# Editing an antibody against a small heat shock protein

The target was an Hsp20/alpha crystallin family protein from Synechococcales. Its binding site combined beta strands with neighbouring loops, and the binder was an antibody Fv with a heavy chain (HC) and a light chain (LC).

Target sequence: MLTLRSSSPFDLFDRIEQQLSQQLHSAERVPAAEVHETPEAYEVVLELPGVDKAAIEVKATERTLLISAERRSHRALPEPAAADAAPGEPTRETPVRSEKPRPPQQAPLLSEFRYGTWSRSFRFPVPIEREQLQAVYRDGLLTVTAPKANKVSSVTVKVEG

Starting design: VH: QVQLVESGGGVVQPGRSLRLSCAASGFTFRSSFMHWVRQAPGKGLEWVAVILIGGGGTYSVDSVKGRFTISRDNSKNTLFLQMNSLRAEDTAVYYCAKELETERDSPALDVWGQGTTVTVSS VL: QSVLTQPPSVSAAPGQKVTISCSGSSSNIGSDYMSWYQQLPGTAPKLLIYDNNKRPSGIPDRFSGSKSGTSTTLGITGLQTGDEADYYCGTYYYRLKGGVFGGGTKLTVL

A model of the two together, with the target as the first chain:
């Protein structure tokens, strides 16, 4: 219960901050990336901080690479069920206080991380060898190497003339 | 039932703007590549733009680059086409279309809306 | 001008077979895989064939597709008056990062 309107300068600041937070949370969860190309392969590097590598999925078609990952909080295991747990107020009739040993302080004082499914796709001009994809996750970066499909063998030809 | 419904068409003067919307239902919208295709009166189909999933980018036909922007809101299952600086040659029925996932990466468009008409005339 | 060339029209009698061709330009422009669309008068296009020769669910097997090089063909057997429509081939230009359709073929069933 907090949207009490007043002429306080802090009320305006709260409204601006709330609006900015809504914009950030509604943005698509798309990891930043770099794509590198050699004659033999594409290499895609994605920023995926704080992700368990078991929660990363790499799928491919003949020319498309799709990467998804689940970013989860590593804190408190069960979420509080609802916002109806409001400690610290006498108001009130003696509401049935939760008997949970510890959860009332699970909420962070500031949370700017966007948890959930992060995904990105790449469509390549040259087909890739889907059976030879390699993926390495280290230091919060996922590197996927996609060798190009070799439809014509590469040969070195001496130029004469 | 998989369905696409376009809206936002109308009659406008050259140089004006319109924003088309396409409401999607019956499939996982956020996992689909989405397209706009247009058809001028009495003419054939012309591909306009595509938006990939997960920030994979957008592409558009040269005649609309810098004027049209394809976008999507996955929380509302809605595809958009922002059309600025409209010209008479942009007059067409605009279709929203869903790409069929294939292993071949040929953009086969398996679901189409009924279209919304944009008329640009003075 | 489309880079995919189709005849402007074809015709045949009910019960007969017709083919509609779609020719691509140089291989450095086209795709390996083609699709075909039917547009009945006053309606949106409908996918008939994808990946050169595959039918989506609900498309009868009297519609078929084939490809040889940069040329592809839609075949329709057992023609019905309800097949009278415009037919488009389509593909994706990976070098231009965009889609393309042929100019369309009007099928008349006489």
């Amino acid at each position: 219960m907090l949207t009490l309107r007043s002429s306080s300068p802090f009320d305006l600041f709260d409204r601006i901050e709330q609006q900015l937070s809504q914009q950030l949370h509604s943005a698509e969860r798309v990891p930043a990336a770099e794509v590198h190309e050699t004659p033999e392969a594409y290499e895609v590097v994605l920023e995926l901080p704080g992700v368990d590598k078991a929660a990363i999925e790499v799928k491919a078609t003949e020319r498309t690479l799709l990467i998804s990952a689940e970013r989860r909080s590593h804190r408190a295991l069960p979420e509080p069920a609802a916002a109806d747990a409001a400690p610290g107020e006498p108001t009130r009739e003696t509401p049935v206080r939760s008997e949970k040993p510890r959860p009332p302080q699970q909420a962070p004082l500031l949370s700017e991380f966007r948890y959930g499914t992060w995904s990105r796709s790449f469509r390549f001009p040259v087909p890739i060898e889907r059976e030879q994809l390699q993926a390495v996750y280290r230091d919060g970066l996922l590197t996927v190497t996609a060798p190009k499909a070799n439809k014509v063998s590469s040969v070195t030809v001496k130029v004469e003339g | 039932q998989v369905q696409l419904v376009e809206s936002g068409g109308g009659v406008v003067q050259p140089g004006r703007s319109l924003r088309l919307s396409c409401a999607a239902s019956g499939f996982t919208f956020r996992s689909s590549f989405m397209h706009w295709v247009r058809q001028a009166p009495g003419k054939g189909l012309e591909w306009v733009a595509v938006i990939l999933i997960g920030g994979g980018g957008t592409y558009s036909v040269d005649s609309v680059k810098g004027r049209f922007t394809i976008s999507r809101d996955n929380s509302k299952n809605t595809l958009f086409l922002q059309m600025n600086s409209l010209r008479a040659e942009d007059t067409a029925v605009y279709y929203c279309a869903k790409e069929l996932e294939t292993e071949r990466d040929s953009p086969a468009l398996d679901v189409w809306g009924q279209g919304t008409t944009v008329t640009v005339s003075s | 001008q489309s880079v995919l060339t189709q005849p402007p029209s074809v015709s045949a009698a009910p019960g007969q077979k017709v083919t509609i061709s779609c020719s691509g330009s140089s291989s450095n422009i086209g795709s390996d895989y083609m699709s075909w669309y039917q547009q009945l008068p006053g309606t949106a296009p409908k996918l008939l064939i994808y990946d050169n020769n595959k039918r989506p669910s609900g498309i009868p097997d009297r519609f078929s597709g084939s490809k040889s090089g940069t040329s592809t063909t839609l075949g329709i057997t057992g023609l019905q008056t309800g097949d009278e429509a415009d037919y488009y081939c389509g593909t994706y230009y990976y070098r231009l990062k965009g889609g393309v359709f042929g100019g369309g073929t009007k099928l008349t069933v006489l």

All structures and binding effects here were computed, so they are plausible estimates rather than measurements. Antibody residues carry HC or LC and are numbered sequentially along each chain, not by an antibody scheme; residues without a chain label belong to the target.

In the starting model, HC I53 lay against L66 and S121, while HC F33 and LC Y94 rested on R123. In the third heavy-chain loop, CDR-H3, HC E99 formed a salt bridge with R123, HC E103 paired with R130, and HC D105 hydrogen-bonded to the stretch from T61 to T64. Each variant was made from, and compared with, the best design so far, called the parent.

## Variant 1: HC G to V at position 55 and G to H at position 56

Replacing both CDR-H2 glycines was predicted to diminish binding. The HC G55 backbone had hydrogen-bonded to R120, and HC G56 had grazed S121. The variant could not be placed reliably, but added side chains may have crowded this close approach to the strand.

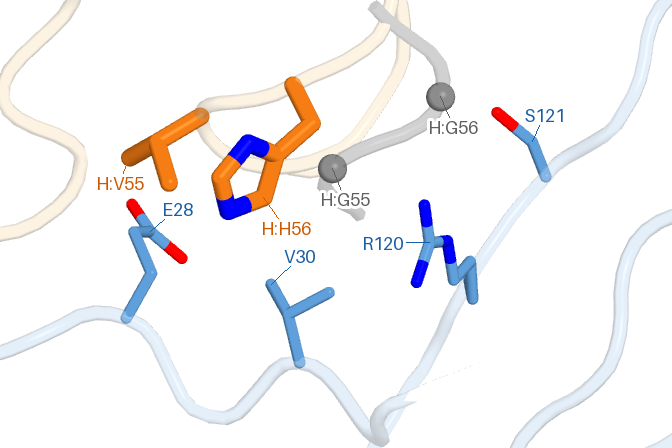
HC G to V at position 55 and G to H at position 56, overlaid on the parent's pose, with old residues gray, new ones orange, and target E28, V30, R120 and S121 blue. Here and below, any dashes link polar atoms that lie close in one sampled model; a bond that most other predictions lack is treated as absent in the text.

## Variant 2: HC I to S at position 53 and E to R at position 99

With serine and arginine here, predicted affinity was far lower, and no dependable complex emerged. Serine offered little to replace the packing of HC I53 against L66 and S121, while arginine put a positive charge where HC E99 had paired with R123. Either could have been responsible.

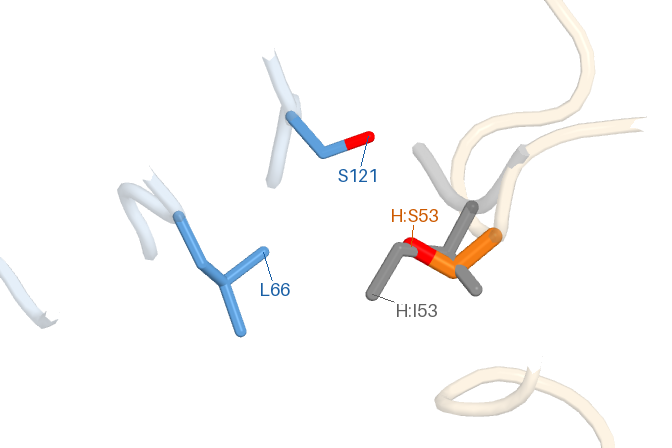
HC I to S at position 53, overlaid on the parent's pose beside L66 and S121.

## Variant 3: HC E to W at position 99

Tryptophan alone came out far behind in the prediction. Its contacts could not be trusted, but a bulky, neutral ring cannot reproduce the salt bridge to R123. Together with variant 2, this suggested that the acid mattered.

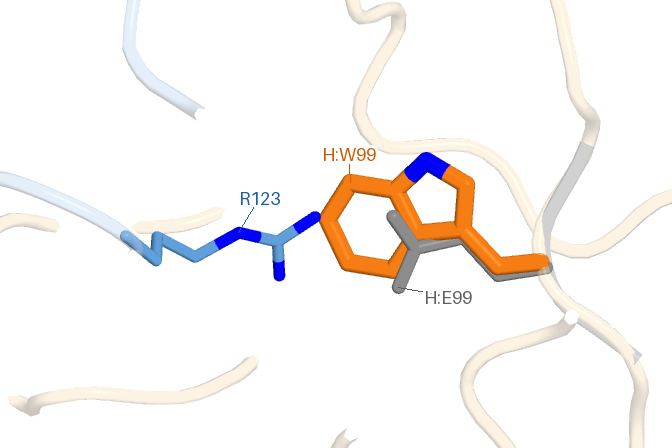
HC E to W at position 99, overlaid on the parent's pose beside R123.

## Variant 4: HC P to A at position 107

This CDR-H3 alanine was predicted to boost binding, and the variant became the parent. Proline had made no consistent contact, whereas alanine brushed R123. HC L52 also gained packing against R123, and LC Y94 a hydrogen bond to it. Removing the rigid proline perhaps let the loops settle around that arginine.

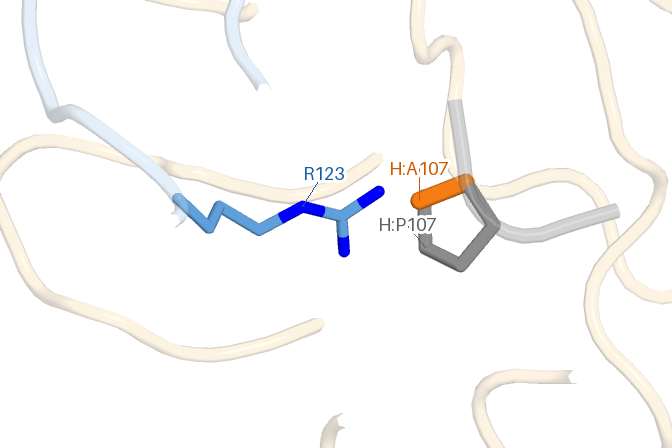
HC P to A at position 107, near R123.

## Variant 5: HC L to K at position 52 and D to F at position 105

Lysine and phenylalanine lowered predicted affinity sharply, leaving the binding mode uncertain. HC L52 had rested on R123, and HC D105 had both hydrogen-bonded along T61 to T64 and formed a salt bridge with R123. Lysine probably repelled the arginine, and phenylalanine's ring could supply none of those polar bonds.

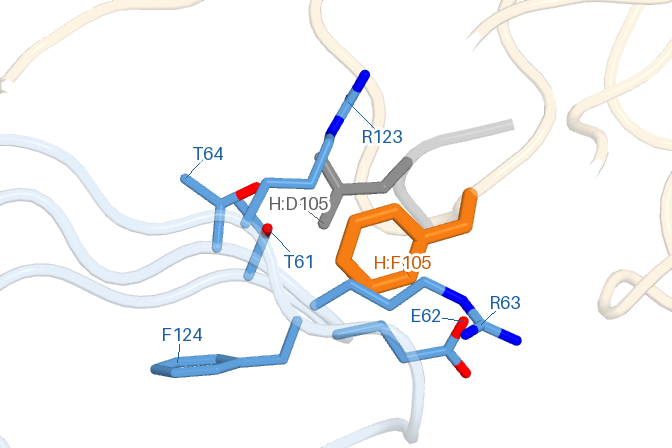
HC D to F at position 105, overlaid on the parent's pose near T61 to T64, R123 and F124.

## Variant 6: HC E to K at position 103 and D to W at position 105

Exchanging both acids put the variant far behind in the prediction, without a credible placement. HC E103 had bonded to the E62 backbone and paired with R130, which lysine would tend to repel. Tryptophan presumably also dismantled the polar network of HC D105.

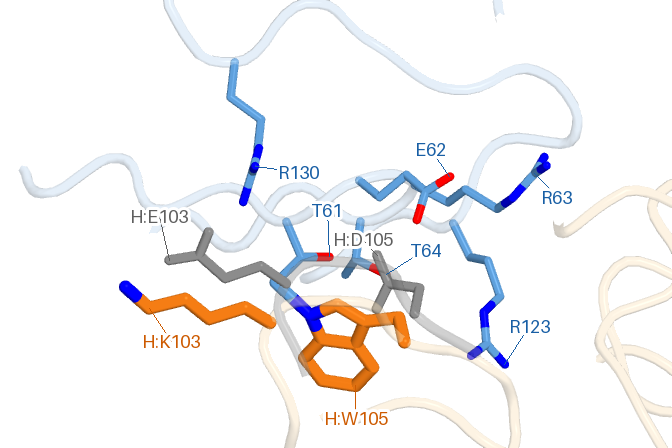
HC E to K at position 103 and D to W at position 105, with T61 to T64, R123 and R130.

## Variant 7: HC F to H at position 33 and T to S at position 102

Histidine and serine came out ahead in the prediction, and both were carried forward. HC F33 had pressed against T64 and R123, whereas histidine only skimmed these and S121. HC position 102 touched T61 lightly before and after, and LC Y94 lost its hydrogen bond to R123. These contacts did not explain the gain.

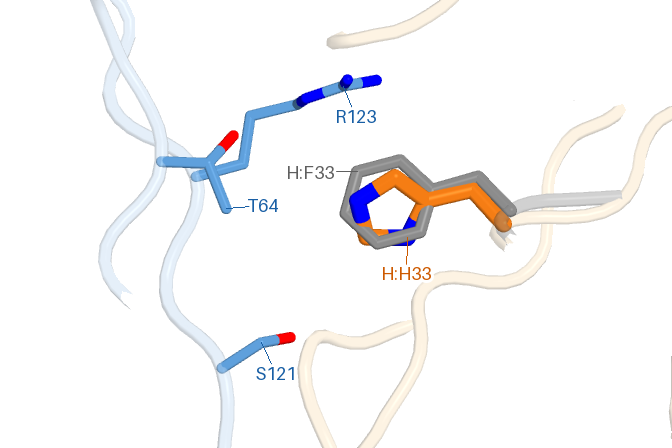
HC F to H at position 33, beside T64, S121 and R123.

## Variant 8: HC D to G at position 105 and LC Y to N at position 92

These smaller residues were predicted to diminish binding greatly, and the modelled complex was unreliable. Glycine removed the carboxylate linking T61, T64 and R123. Asparagine removed a ring that had lain against R63 and R123, and probably could not reach the F124 backbone as LC Y92 had.

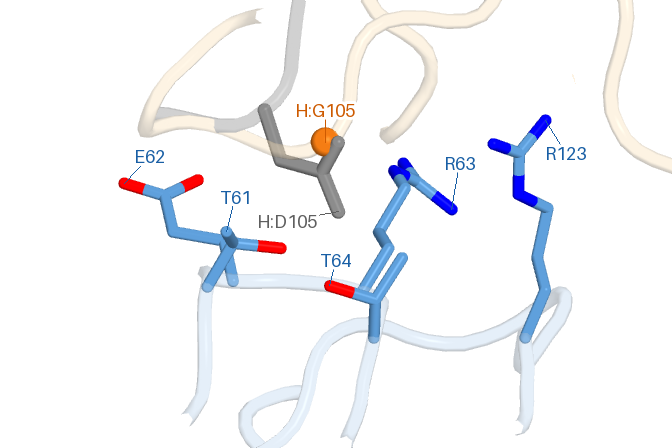
HC D to G at position 105, with T61 to T64 and R123.

## Variant 9: HC E to K at position 103 and LC K to D at position 97

Predicted affinity was lower after these charge reversals. HC K103 kept the backbone hydrogen bond to E62, and this parent had shown no R130 salt bridge to lose. LC D97 gave up the lysine's packing on P125, a plausible cost, although the altered charges may also have contributed.

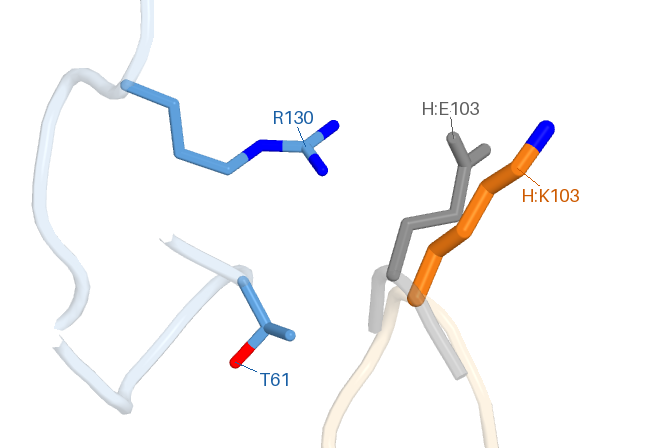
HC E to K at position 103, near T61 and R130.

## Variant 10: HC L to W at position 52, I to H at position 53 and E to K at position 103

The three edits together fell far behind in the prediction, with no trustworthy structure. HC L52 had fitted against R123, and HC I53 against L66 and S121. Rings may have suited these spots poorly, but their effect could not be separated from the charge reversal.

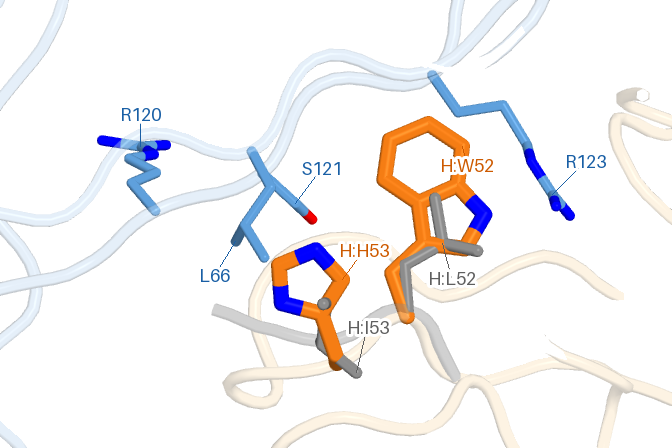
HC L to W at position 52 and I to H at position 53, overlaid on the parent's pose near L66, R120, S121 and R123.

## Variant 11: HC R to Y at position 30 and D to E at position 105

Tyrosine and glutamate gave much lower predicted affinity. HC position 30 made no lasting contact either way. HC E105 still bonded to T61, T64 and R123, but the hydrogen bond to the T64 backbone disappeared and the antibody shifted. Side-chain length therefore seemed to matter as well as charge.

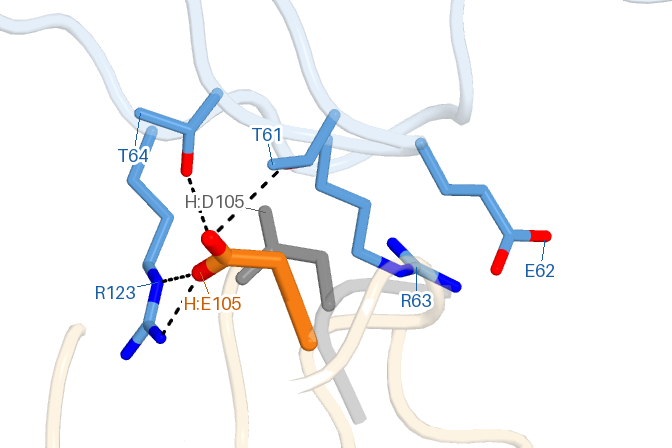
HC D to E at position 105, with T61 to T64 and R123.

## Variant 12: LC L to T at position 96 and K to P at position 97

These CDR-L3 edits were predicted to boost binding and passed into the parent. LC position 96 remained without steady contact, and proline traded the lysine's packing on P125 for a glancing touch on R123. The antibody repositioned, gaining backbone hydrogen bonds from HC G54 to S119 and R120, and from HC G55 to S121. The benefit may thus have arisen indirectly, through strand-like pairing by the other chain.

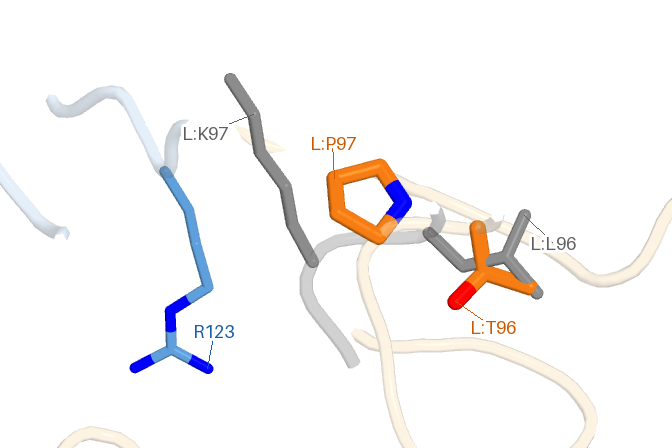
LC L to T at position 96 and K to P at position 97 near R123, with the earlier binder overlaid on the new pose.

## Variant 13: HC T to I at position 58, LC D to N at position 32 and LC P to R at position 97

Predicted affinity was higher with this trio, and all were retained. LC R97 hydrogen-bonded to the R123 backbone and lay along F124 and P125, well beyond proline's light contact. LC N32 gained a hydrogen bond to R63 as LC G30 lost one, while HC position 58 still had no stable partner. The LC edits were the likelier contributors, though neither was tested alone.

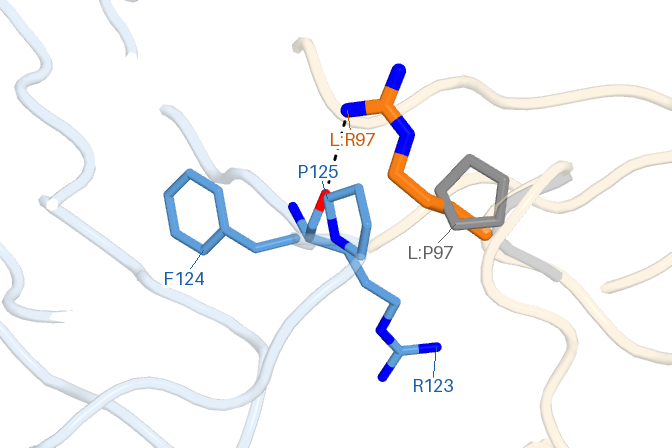
LC P to R at position 97, beside R123, F124 and P125.

## Variant 14: HC H to L at position 33, L to Y at position 52 and R to T at position 104

This combination was predicted to diminish binding severely, and its placement was doubtful. HC H33 had only brushed R123, but HC L52 had nestled against S121 and R123, and HC R104 had formed a salt bridge with E62. Crowding by tyrosine and loss of that charge pair were both possible causes.

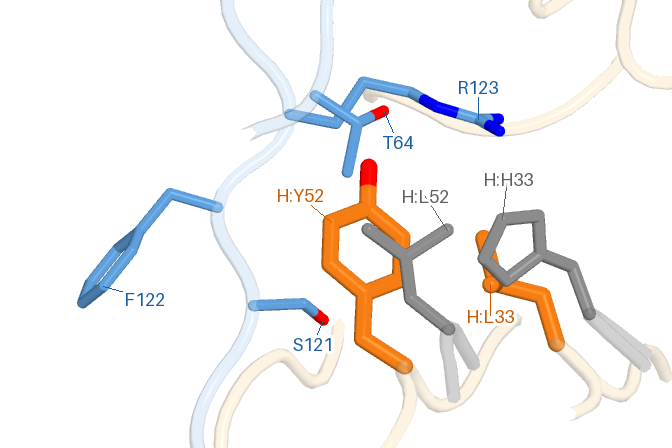
HC H to L at position 33 and L to Y at position 52, with T64, S121, F122 and R123.

## Variant 15: HC H to W at position 33 and L to D at position 52

Tryptophan with aspartate came out far behind in the prediction. HC W33 packed against S121 and R123, while HC D52 hydrogen-bonded to the S121 backbone but lacked leucine's contact with R123. The antibody moved, and HC I53 and HC G54 lost their backbone bonds to the strand from S119 to S121. The new contacts apparently could not compensate.

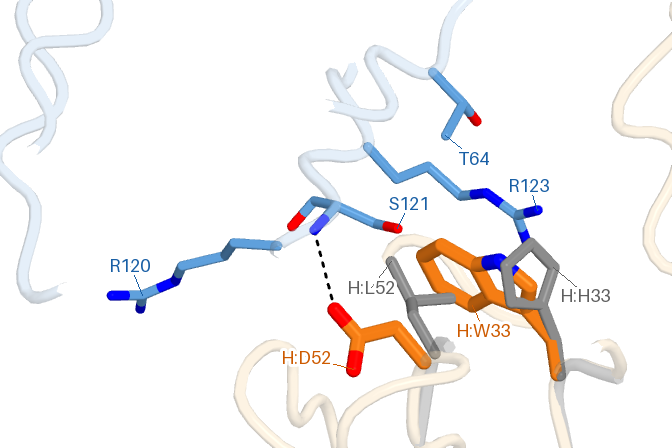
HC H to W at position 33 and L to D at position 52 near T64, R120, S121 and R123, with the parent overlaid on the new pose.

## Variant 16: HC H to F at position 33 and LC R to K at position 97

Restoring these starting residues lowered predicted affinity. HC F33 again packed on T64 and R123. LC K97 rested on R123 and P125, but lacked arginine's hydrogen bond to the R123 backbone and its contact with F124. Those losses may have mattered, although variant 7 had also hinted at a preference for HC H33.

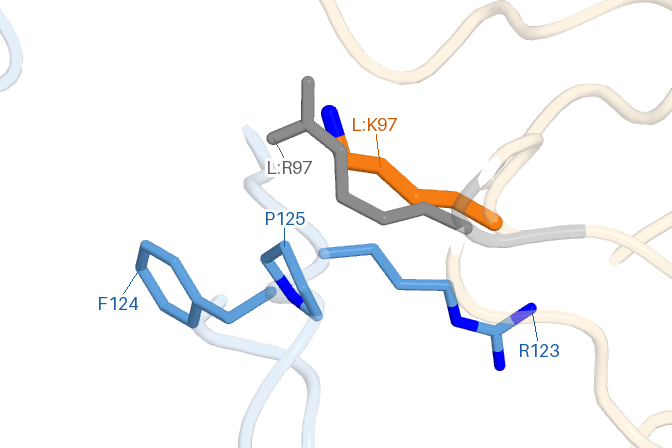
LC R to K at position 97, beside R123, F124 and P125.

## Variant 17: HC G to S at position 54

This single edit was predicted to diminish binding. Serine packed against S119 and R120 and hydrogen-bonded to S121, but glycine's backbone bonds to S119 and R120 vanished, as did those from HC G55 to S121. Even a small side chain seemed to disturb the pairing.

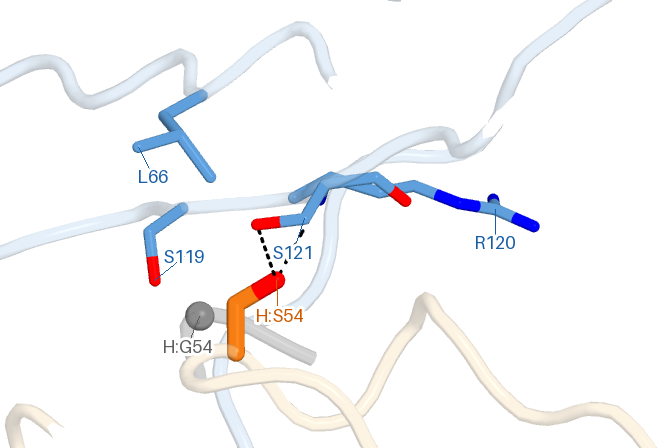
HC G to S at position 54, with L66, S119, R120 and S121.

## The resulting design

Variant 13 was the best overall, far ahead of the start in the prediction and with a confidently modelled interface. It carried HC H33, HC I58, HC S102, HC A107, LC N32, LC T96 and LC R97.

Final design: VH: QVQLVESGGGVVQPGRSLRLSCAASGFTFRSSHMHWVRQAPGKGLEWVAVILIGGGGIYSVDSVKGRFTISRDNSKNTLFLQMNSLRAEDTAVYYCAKELESERDSAALDVWGQGTTVTVSS VL: QSVLTQPPSVSAAPGQKVTISCSGSSSNIGSNYMSWYQQLPGTAPKLLIYDNNKRPSGIPDRFSGSKSGTSTTLGITGLQTGDEADYYCGTYYYRTRGGVFGGGTKLTVL

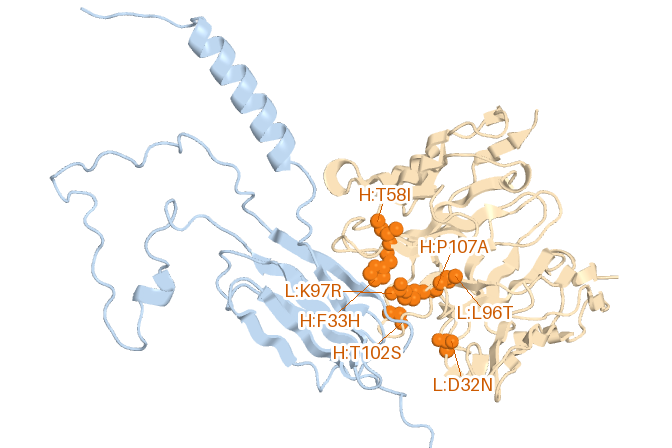
The whole final complex, with the target pale blue, the binder pale orange and side chains that differ from the start as orange spheres.

## What this target wants from a binder

The predictions favored a binder that surrounded R123, with acids at HC E99 and HC D105 and packing from HC L52, HC Y59 and LC Y92. The short aspartate at HC position 105 also suited the hydrogen-bonding groups from T61 to T64. Nearby, HC E103 and HC R104 complemented the charges of R130 and E62.

Along the strand from S119 to S121, they favored aliphatic side chains at HC positions 52 and 53, followed by glycines whose backbones could pair with the target. Alanine was preferred to proline at HC position 107. Arginine at LC position 97, reaching R123 to P125, and histidine at HC position 33 were supported only in combination with other edits.

The changes to avoid, on these predictions, were removing the CDR-H3 acids, lengthening HC D105, placing rings or charges at HC position 52, and adding side chains to the glycines at HC positions 54 to 56. Extra side-chain contacts did not help when they came at the cost of backbone pairing with the strand.